Nanobody variants against a Xanthomonas WGR domain-containing protein

Target, the WGR domain-containing protein (possibly a single domain of it): MALHVEESGFRIEVSSAQSSDGWRSMVVAYEVGGPRAFGPLQSVPFPSREEAESGALELIREKILSRGASG

Starting nanobody, numbered sequentially along the chain: QVKLEESGGGLVQAGRSLRLSCAASEHLSNLLSMGWFRQAPGKERESVAVITRSGSITSYADSVKGRFTISRDNAKKTLYLQMNSLKPEDTAVYYCAAPRDVPYGIESWGQGTQVTVSS

Modelled complex:
């Protein structure tokens, strides 16, 4: 199941899959109405799905803030 | 590719503690989430503990919650796993892993360090 979030002018997609060693999340950000801006970023497998998804969101938000803050 | 090297394993009695270290060849800020995994004989590898780049999120397998603590020191390029109250069922080869901040990169894994807990 994939999560879709729009914030700060970006559309963020997070997808997660369970493997034998944990939950792996992948995250991509697109400019709304535009091209892919960040990602794909992929985590190591987490012990839980919810924390994997939260971690992926944190990573892509860091990328978004870094671009905006430093210009 | 980032190189990862685990250390700190050994033979210990149940109830004792060990601290594992994972040294990286590059600054950890170039790595995304990092984690510790373990594989016991005859079992599949499992995720033990994961920490995000900022450290704001940590995640633990149910079997180690309250006993193990993951941390990272970006300045020293090192990931740690503090293992307290060790049990024989914690016996395994422990690996650290990290993905890189690059497209389509797969995570890098260390060679592993053996932890053996005797009763």
């Amino acid at each position: 199941m994939a999560l879709h979030v729009e914030e700060s002018g970006f559309r963020i997609e997070v997808s997660s899959a369970q493997s034998s060693d944990g939950w792996r999340s992948m995250v991509v950000a697109y400019e709304v109405g535009g091209p892919r801006a960040f990602g794909p970023l992929q985590s190591v497998p987490f012990p839980s799905r919810e924390e994997a998804e939260s971690g992926a969101l944190e990573l892509i938000r860091e990328k978004i803030l870094s671009r905006g803050a430093s210009g | 590719q980032v190189k990862l090297e685990e250390s700190g394993g050994g033979l210990v009695q149940a109830g004792r503690s060990l601290r594992l270290s994972c040294a990286a060849s590059e600054h950890l800020s170039n790595l995304l989430s990092m984690g510790w995994f373990r594989q016991a004989p005859g079992k599949e590898r499992e995720s033990v503990a994961v920490i995000t780049r900022s450290g704001s999120i940590t995640s633990y397998a149910d079997s180690v919650k309250g006993r193990f603590t993951i941390s990272r020191d970006n300045a020293k390029k090192t990931l740690y796993l503090q293992m307290n109250s060790l049990k024989p069922e914690d016996t395994a080869v422990y690996y650290c892993a990290a993905p890189r901040d690059v497209p389509y990169g797969i995570e890098s894994w260390g060679q592993g360090t053996q932890v053996t807990v005797s009763s």

All structures and binding outcomes here were computed, and none was measured.

Variant 1. L32->M changed a CDR1 leucine that packed against L59 in the target's helix. The predicted effect was neutral, and the starting nanobody remained the working design. Methionine lay against the same leucine, so either hydrophobic side chain seemed to serve.

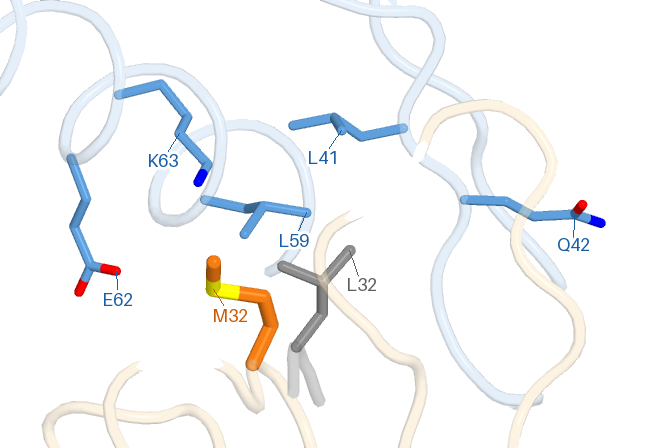
L32->M near target L41, L59 and K63, with the old side chain gray, the new one orange and target residues blue. Dashes in these pictures mark polar contacts in a single prediction; the text goes by what most predictions agree on, which may be fewer bonds.

Variant 2. A98->K replaced a CDR3 alanine that only grazed target V44. The modelled interface deteriorated, and the swap was dropped. Lysine came no closer to V44, while the salt bridges from binder R45 to target D21 and binder D101 to target K63 disappeared. The longer, charged side chain may have disturbed its surroundings.

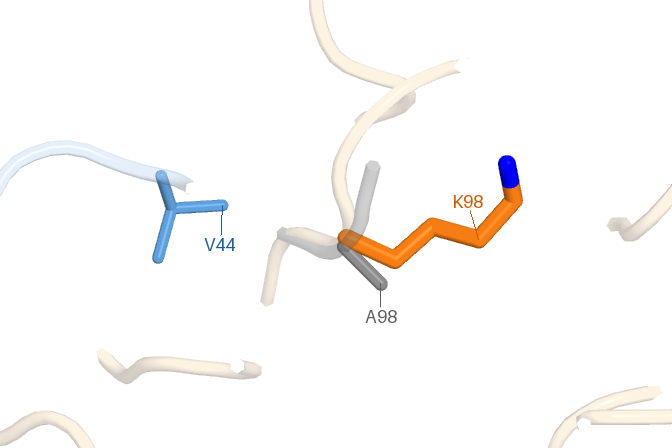
A98->K beside target V44.

Variant 3. D101->W removed the CDR3 aspartate that formed a salt bridge with target K63. This variant was expected to be a weaker binder and was set aside. Tryptophan rested on target L41 and K63, but that packing apparently did not repay the lost charge pair.

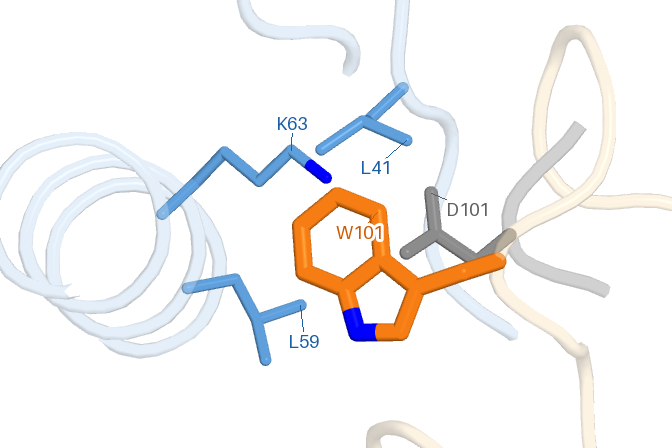
D101->W with target L41, L59 and K63.

Variant 4. T52->Q altered a CDR2 threonine that hydrogen-bonded to E58 in the target's helix. The predicted effect was negative, so threonine stayed. The complex could not be placed reliably, leaving the cause uncertain; glutamine may be too long for a site so close to the helix.

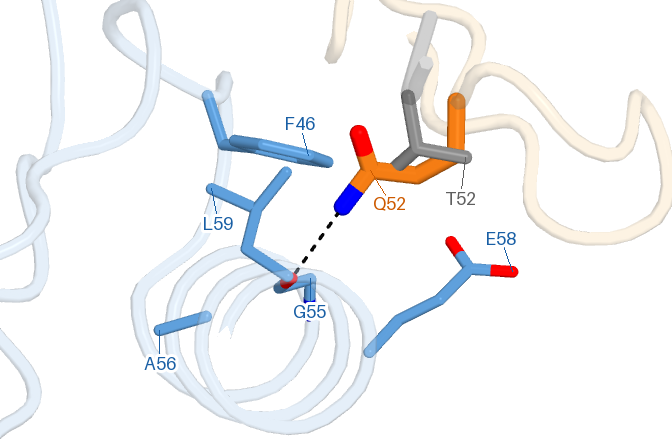
T52->Q near target G55, E58 and L59.

Variant 5. G35->A + E107->D changed a CDR1 glycine at the edge of target V44 and a CDR3 glutamate that paired with target R24. By the model, the variant was far less likely to bind, and neither swap was kept. No dependable binding geometry emerged, so crowding by the added methyl group could not be separated from the shorter reach of aspartate.

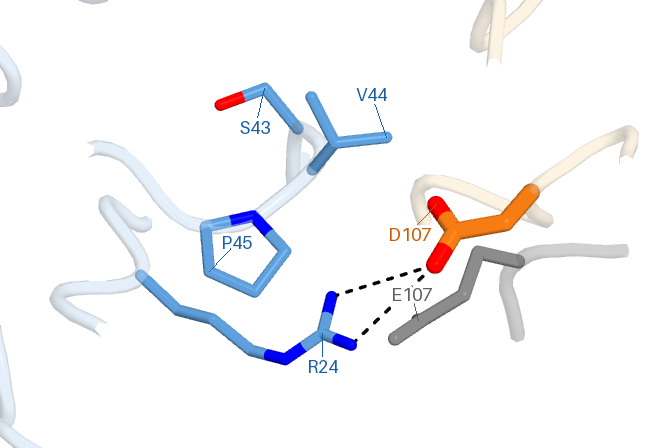
E107->D near target R24, V44 and P45.

Variant 6. S59->K replaced a CDR2 serine that sat against target F46, P47 and E51 and hydrogen-bonded to E51. The modelled interface deteriorated sharply, and the working design stood. Lysine might have paired with the glutamate, but the model settled on no clear arrangement. A long side chain may fit this snug site poorly.

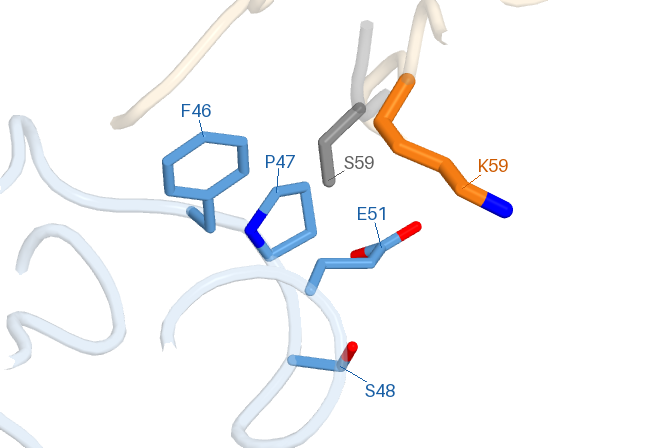
S59->K with target F46, P47 and E51.

Variant 7. S59->Y + D101->S changed the same serine along with the aspartate paired with target K63. The predicted effect was strongly negative, and both were discarded. The complex was too uncertain to read contacts from. Added bulk at 59, lost charge at 101, or both could have been responsible.

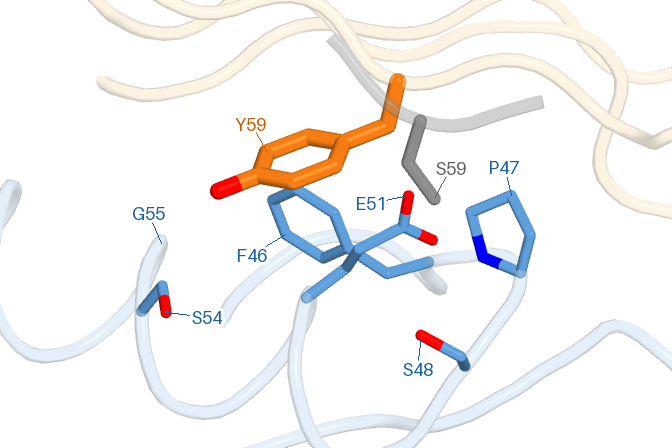
S59->Y near target F46, P47 and E51.

Variant 8. T58->Y + S59->T swapped neighboring CDR2 residues: T58 only brushed target E51, whereas S59 hydrogen-bonded to it. A much weaker binder was expected, so the pair was rejected. Again no trustworthy complex formed. Threonine retains a hydroxyl, but with tyrosine added next door, its own effect remained unknown.

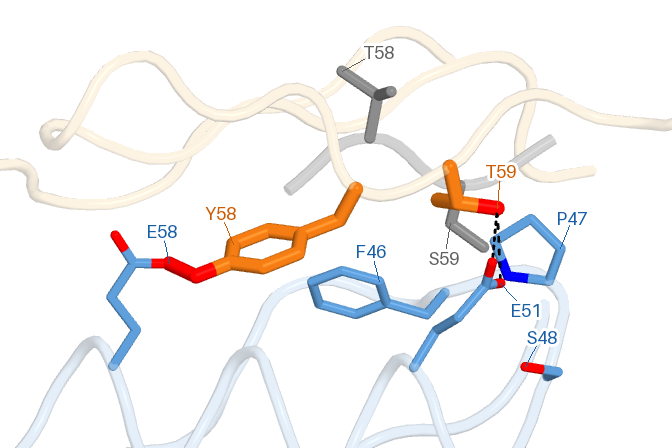
T58->Y + S59->T with target F46, P47, E51 and E58.

Variant 9. A98->Y put an aromatic ring in place of the alanine at the fringe of target V44. The variant was less likely to bind, by the model, and alanine stayed. Tyrosine hardly met V44; binder E107 gained packing on target V44 and P45, but the salt bridge from binder D101 to target K63 broke. As with lysine, extra bulk may have unsettled CDR3.

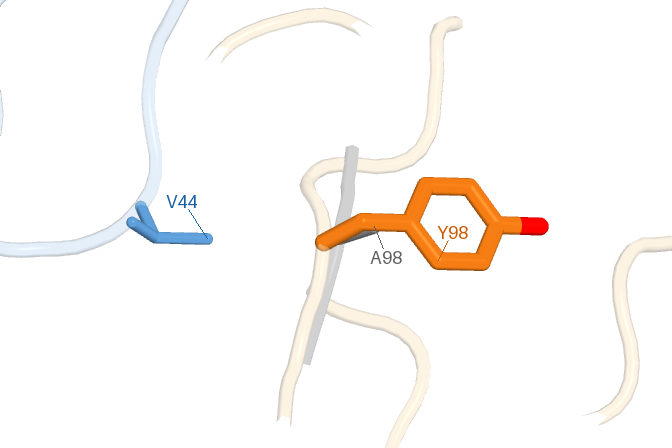
A98->Y beside target V44.

Variant 10. S56->R replaced a CDR2 serine that hydrogen-bonded to target E58. The modelled interface improved, and this became the working design. Arginine only skimmed target E58 and E62, though its positive charge plausibly suited that acidic helix face. Binder I57 also gained packing on target E58, and binder Y104 a backbone-to-backbone hydrogen bond with target P40.

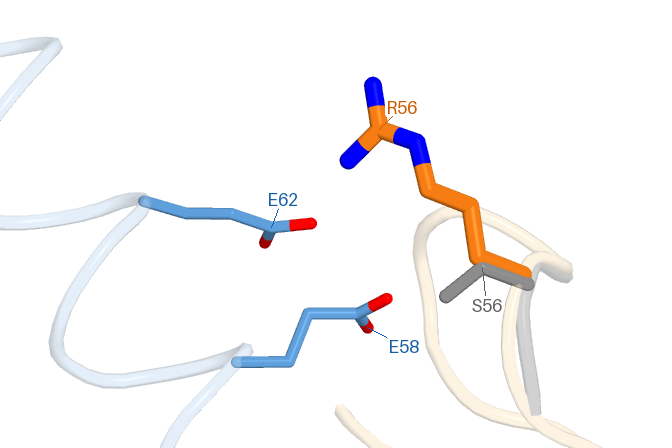
S56->R with target E58 and E62.

Variant 11. R53->L + Y104->L changed a CDR2 arginine, paired with target E62 but close to the like-charged K63, and the CDR3 tyrosine lying on target P40. The predicted effect was strongly negative, and neither swap was retained. Both leucines made only glancing contact, and binder S33 left target F46. Losing the salt bridge, the P40 contacts, or both probably did the damage.

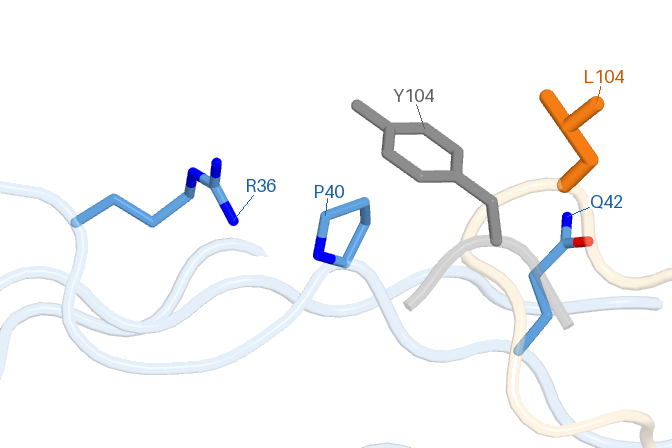
Y104->L near target R36, P40 and Q42.

Variant 12. L32->I + E107->Q altered the leucine packed on target L41 and L59 and the glutamate paired with target R24. Predicted binding was about the same, so the working design was unchanged. Isoleucine kept the leucine's contacts, while glutamine hydrogen-bonded to R24 and lay against target V44. A negative charge at 107 therefore looked dispensable.

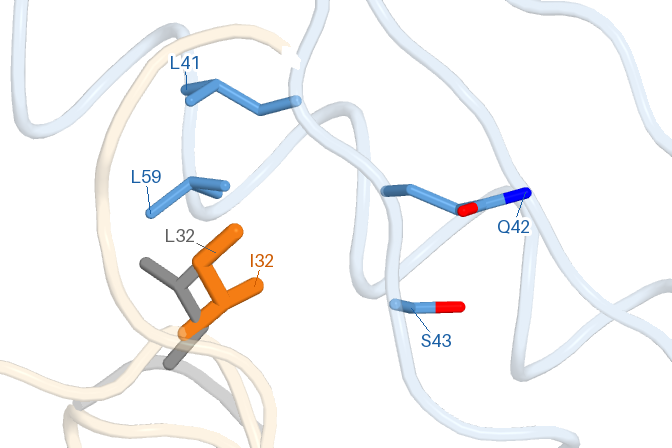
L32->I with target L41 and L59.

Variant 13. P99->T + E107->I changed a CDR3 proline resting on target S43 and V44 and the glutamate facing target R24. This variant was expected to be a stronger binder and became the working design. Threonine kept the packing and added a hydrogen bond to the backbone of target Q42, which proline cannot donate. Isoleucine packed on target R24 and P45. Binder S33 bonded to the target's V44 backbone, while binder Y104 lost its backbone bond to target P40. Either swap could have supplied the gain.

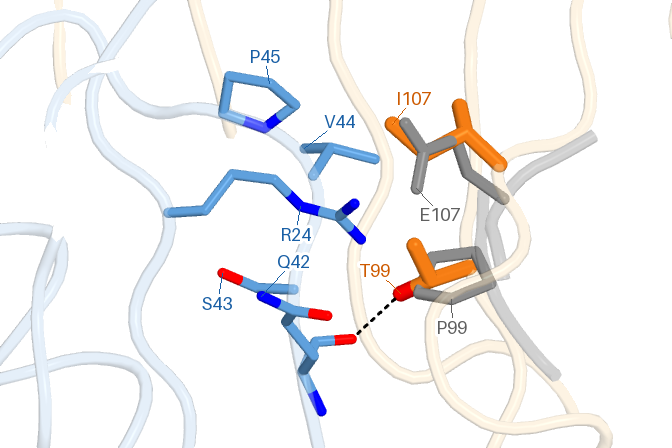
P99->T + E107->I with target R24, Q42, S43, V44 and P45.

Variant 14. S33->V + S59->W replaced the CDR1 serine bonded to the backbone of target V44 and the serine against target F46, P47 and E51. The modelled interface deteriorated, and both serines stayed. Valine packed on target S43, V44 and L59 without the hydrogen bond. Tryptophan kept the contacts of S59, but the nanobody shifted, and framework S47 lost its hold on target D21, F46 and P47. Making room for the ring may have forced that move.

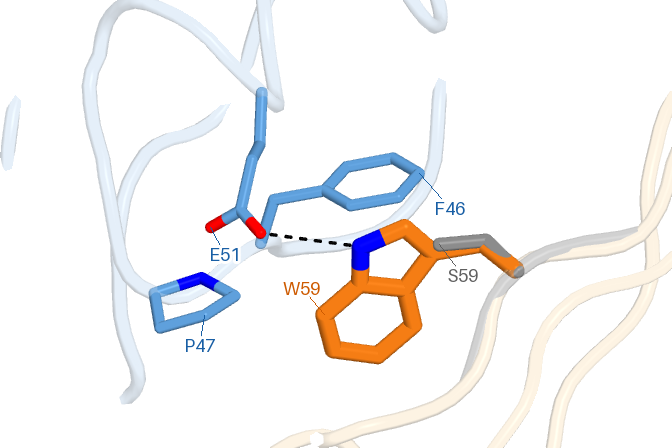
S59->W with target F46, P47 and E51, the old binder overlaid on the new pose.

Variant 15. I107->V shortened the isoleucine packed on target R24 and P45. The predicted effect was negligible, and isoleucine was retained. Valine made only faint contact with target R24 and V44, suggesting that close packing here mattered little.

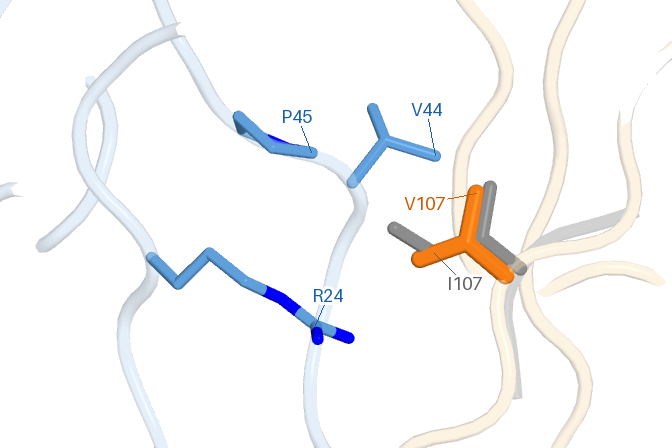
I107->V near target R24, V44 and P45.

Variant 16. T99->L + Y104->G replaced the threonine bonded to the target's Q42 backbone and the tyrosine that by now covered target M26, P40, L41 and Q42. The model rated the variant less likely to bind, and it was dropped. Leucine touched Q42 without a hydrogen bond, glycine scarcely reached P40, and binder L32, S33 and F37 also lost packing. Both swaps probably loosened the grip on this target loop, in unknown proportions.

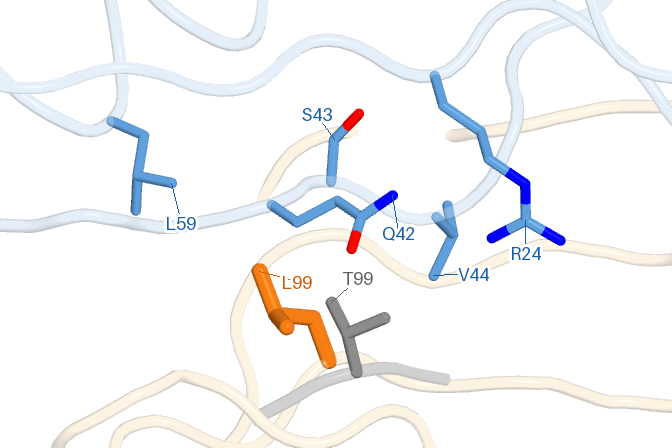
T99->L with target Q42, S43 and V44.

Variant 17. I57->Y enlarged a CDR2 isoleucine that packed on target G55 and E58. The predicted effect was positive, and the variant became the working design. Tyrosine spread over target F46, E51, S54, G55 and E58 and hydrogen-bonded to the E51 backbone. Target G55, lacking a side chain, likely left room for a flat ring. These gains apparently outweighed the lost hydrogen bonds from binder S59 to target E51 and binder Y104 to target Q42.

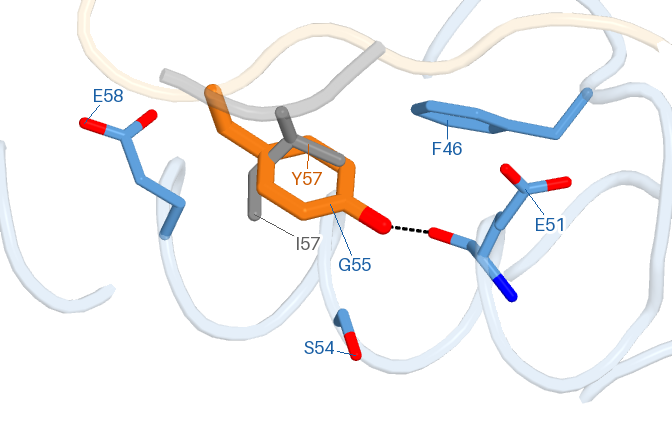
I57->Y with target F46, E51, S54, G55 and E58.

Variant 18. Y57->R + G105->R replaced that tyrosine and a CDR3 glycine whose backbone hydrogen-bonded to target R24. A weaker binder was expected, so neither was carried forward. R57 touched target S54 and formed a salt bridge with E58 but gave up the ring's broad coverage. R105 kept the backbone bond, while binder Y104 lost target L41. Losing the ring was a plausible cause, though the swaps were not tested apart.

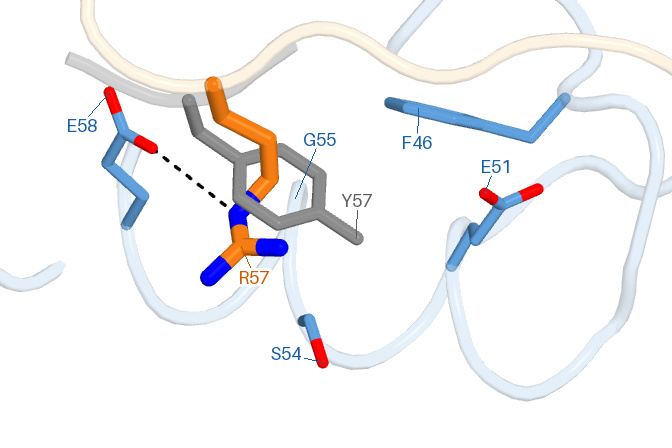
Y57->R near target F46, E51, S54, G55 and E58.

Variant 19. V102->T changed a CDR3 valine with no lasting target contact. The model saw little difference, and valine stayed. Threonine just brushed target P40. Binder D101 and Y104 lost some packing, and the contacts did not explain why this cost so little.

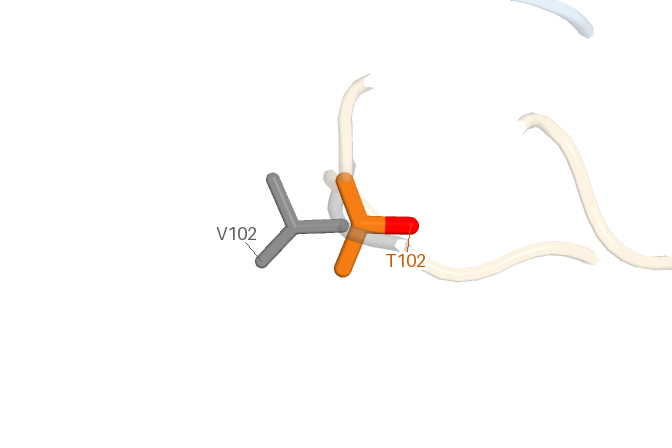
V102->T, with no target residue near enough to be drawn.

The best design was variant 17, carrying S56->R + I57->Y + P99->T + E107->I. It had a confidently modelled interface and was expected to be a much stronger binder than the start.

Final sequence: QVKLEESGGGLVQAGRSLRLSCAASEHLSNLLSMGWFRQAPGKERESVAVITRSGRYTSYADSVKGRFTISRDNAKKTLYLQMNSLKPEDTAVYYCAATRDVPYGIISWGQGTQVTVSS

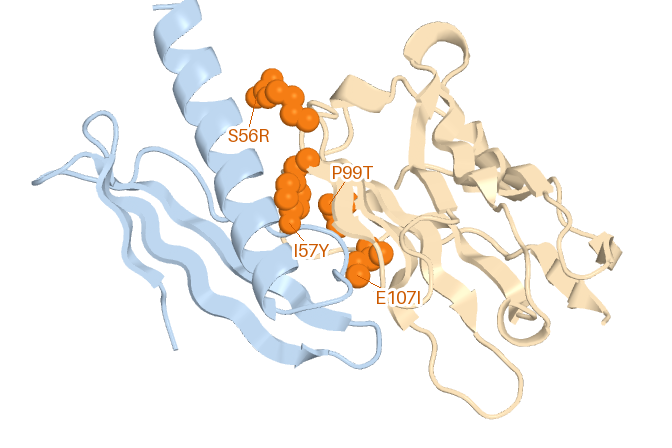
The final complex, with the target pale blue, the binder pale orange and the changed side chains as orange spheres.

Against the target's helix, the predictions favored a CDR2 with an aromatic ring at 57 lying over target G55, short hydrogen-bonding side chains at 52 and 54 facing target E58, and arginines at 53 and 56, which in the final model paired with target E62 and E58. An acidic residue at binder 101 suited target K63, and binder 32 accepted leucine, methionine or isoleucine against target L59.

Along the target's P40 to P47 loop, the predictions favored backbone hydrogen bonds from binder S33, S47 and T99, together with packing from F37, V50 and Y104. Framework R45 and S47 held target D21, although swaps at these framework positions were not tried. Position 107 did not need a charge, and isoleucine and valine performed alike there.

The predictions argued against bulk at binder 98, lengthening T52 to glutamine, and trading the charge of D101 for packing. Every variant that replaced S59 or Y104 also fared worse, though most carried a second swap, so the predictions favored keeping a small serine at 59 and the tyrosine at 104.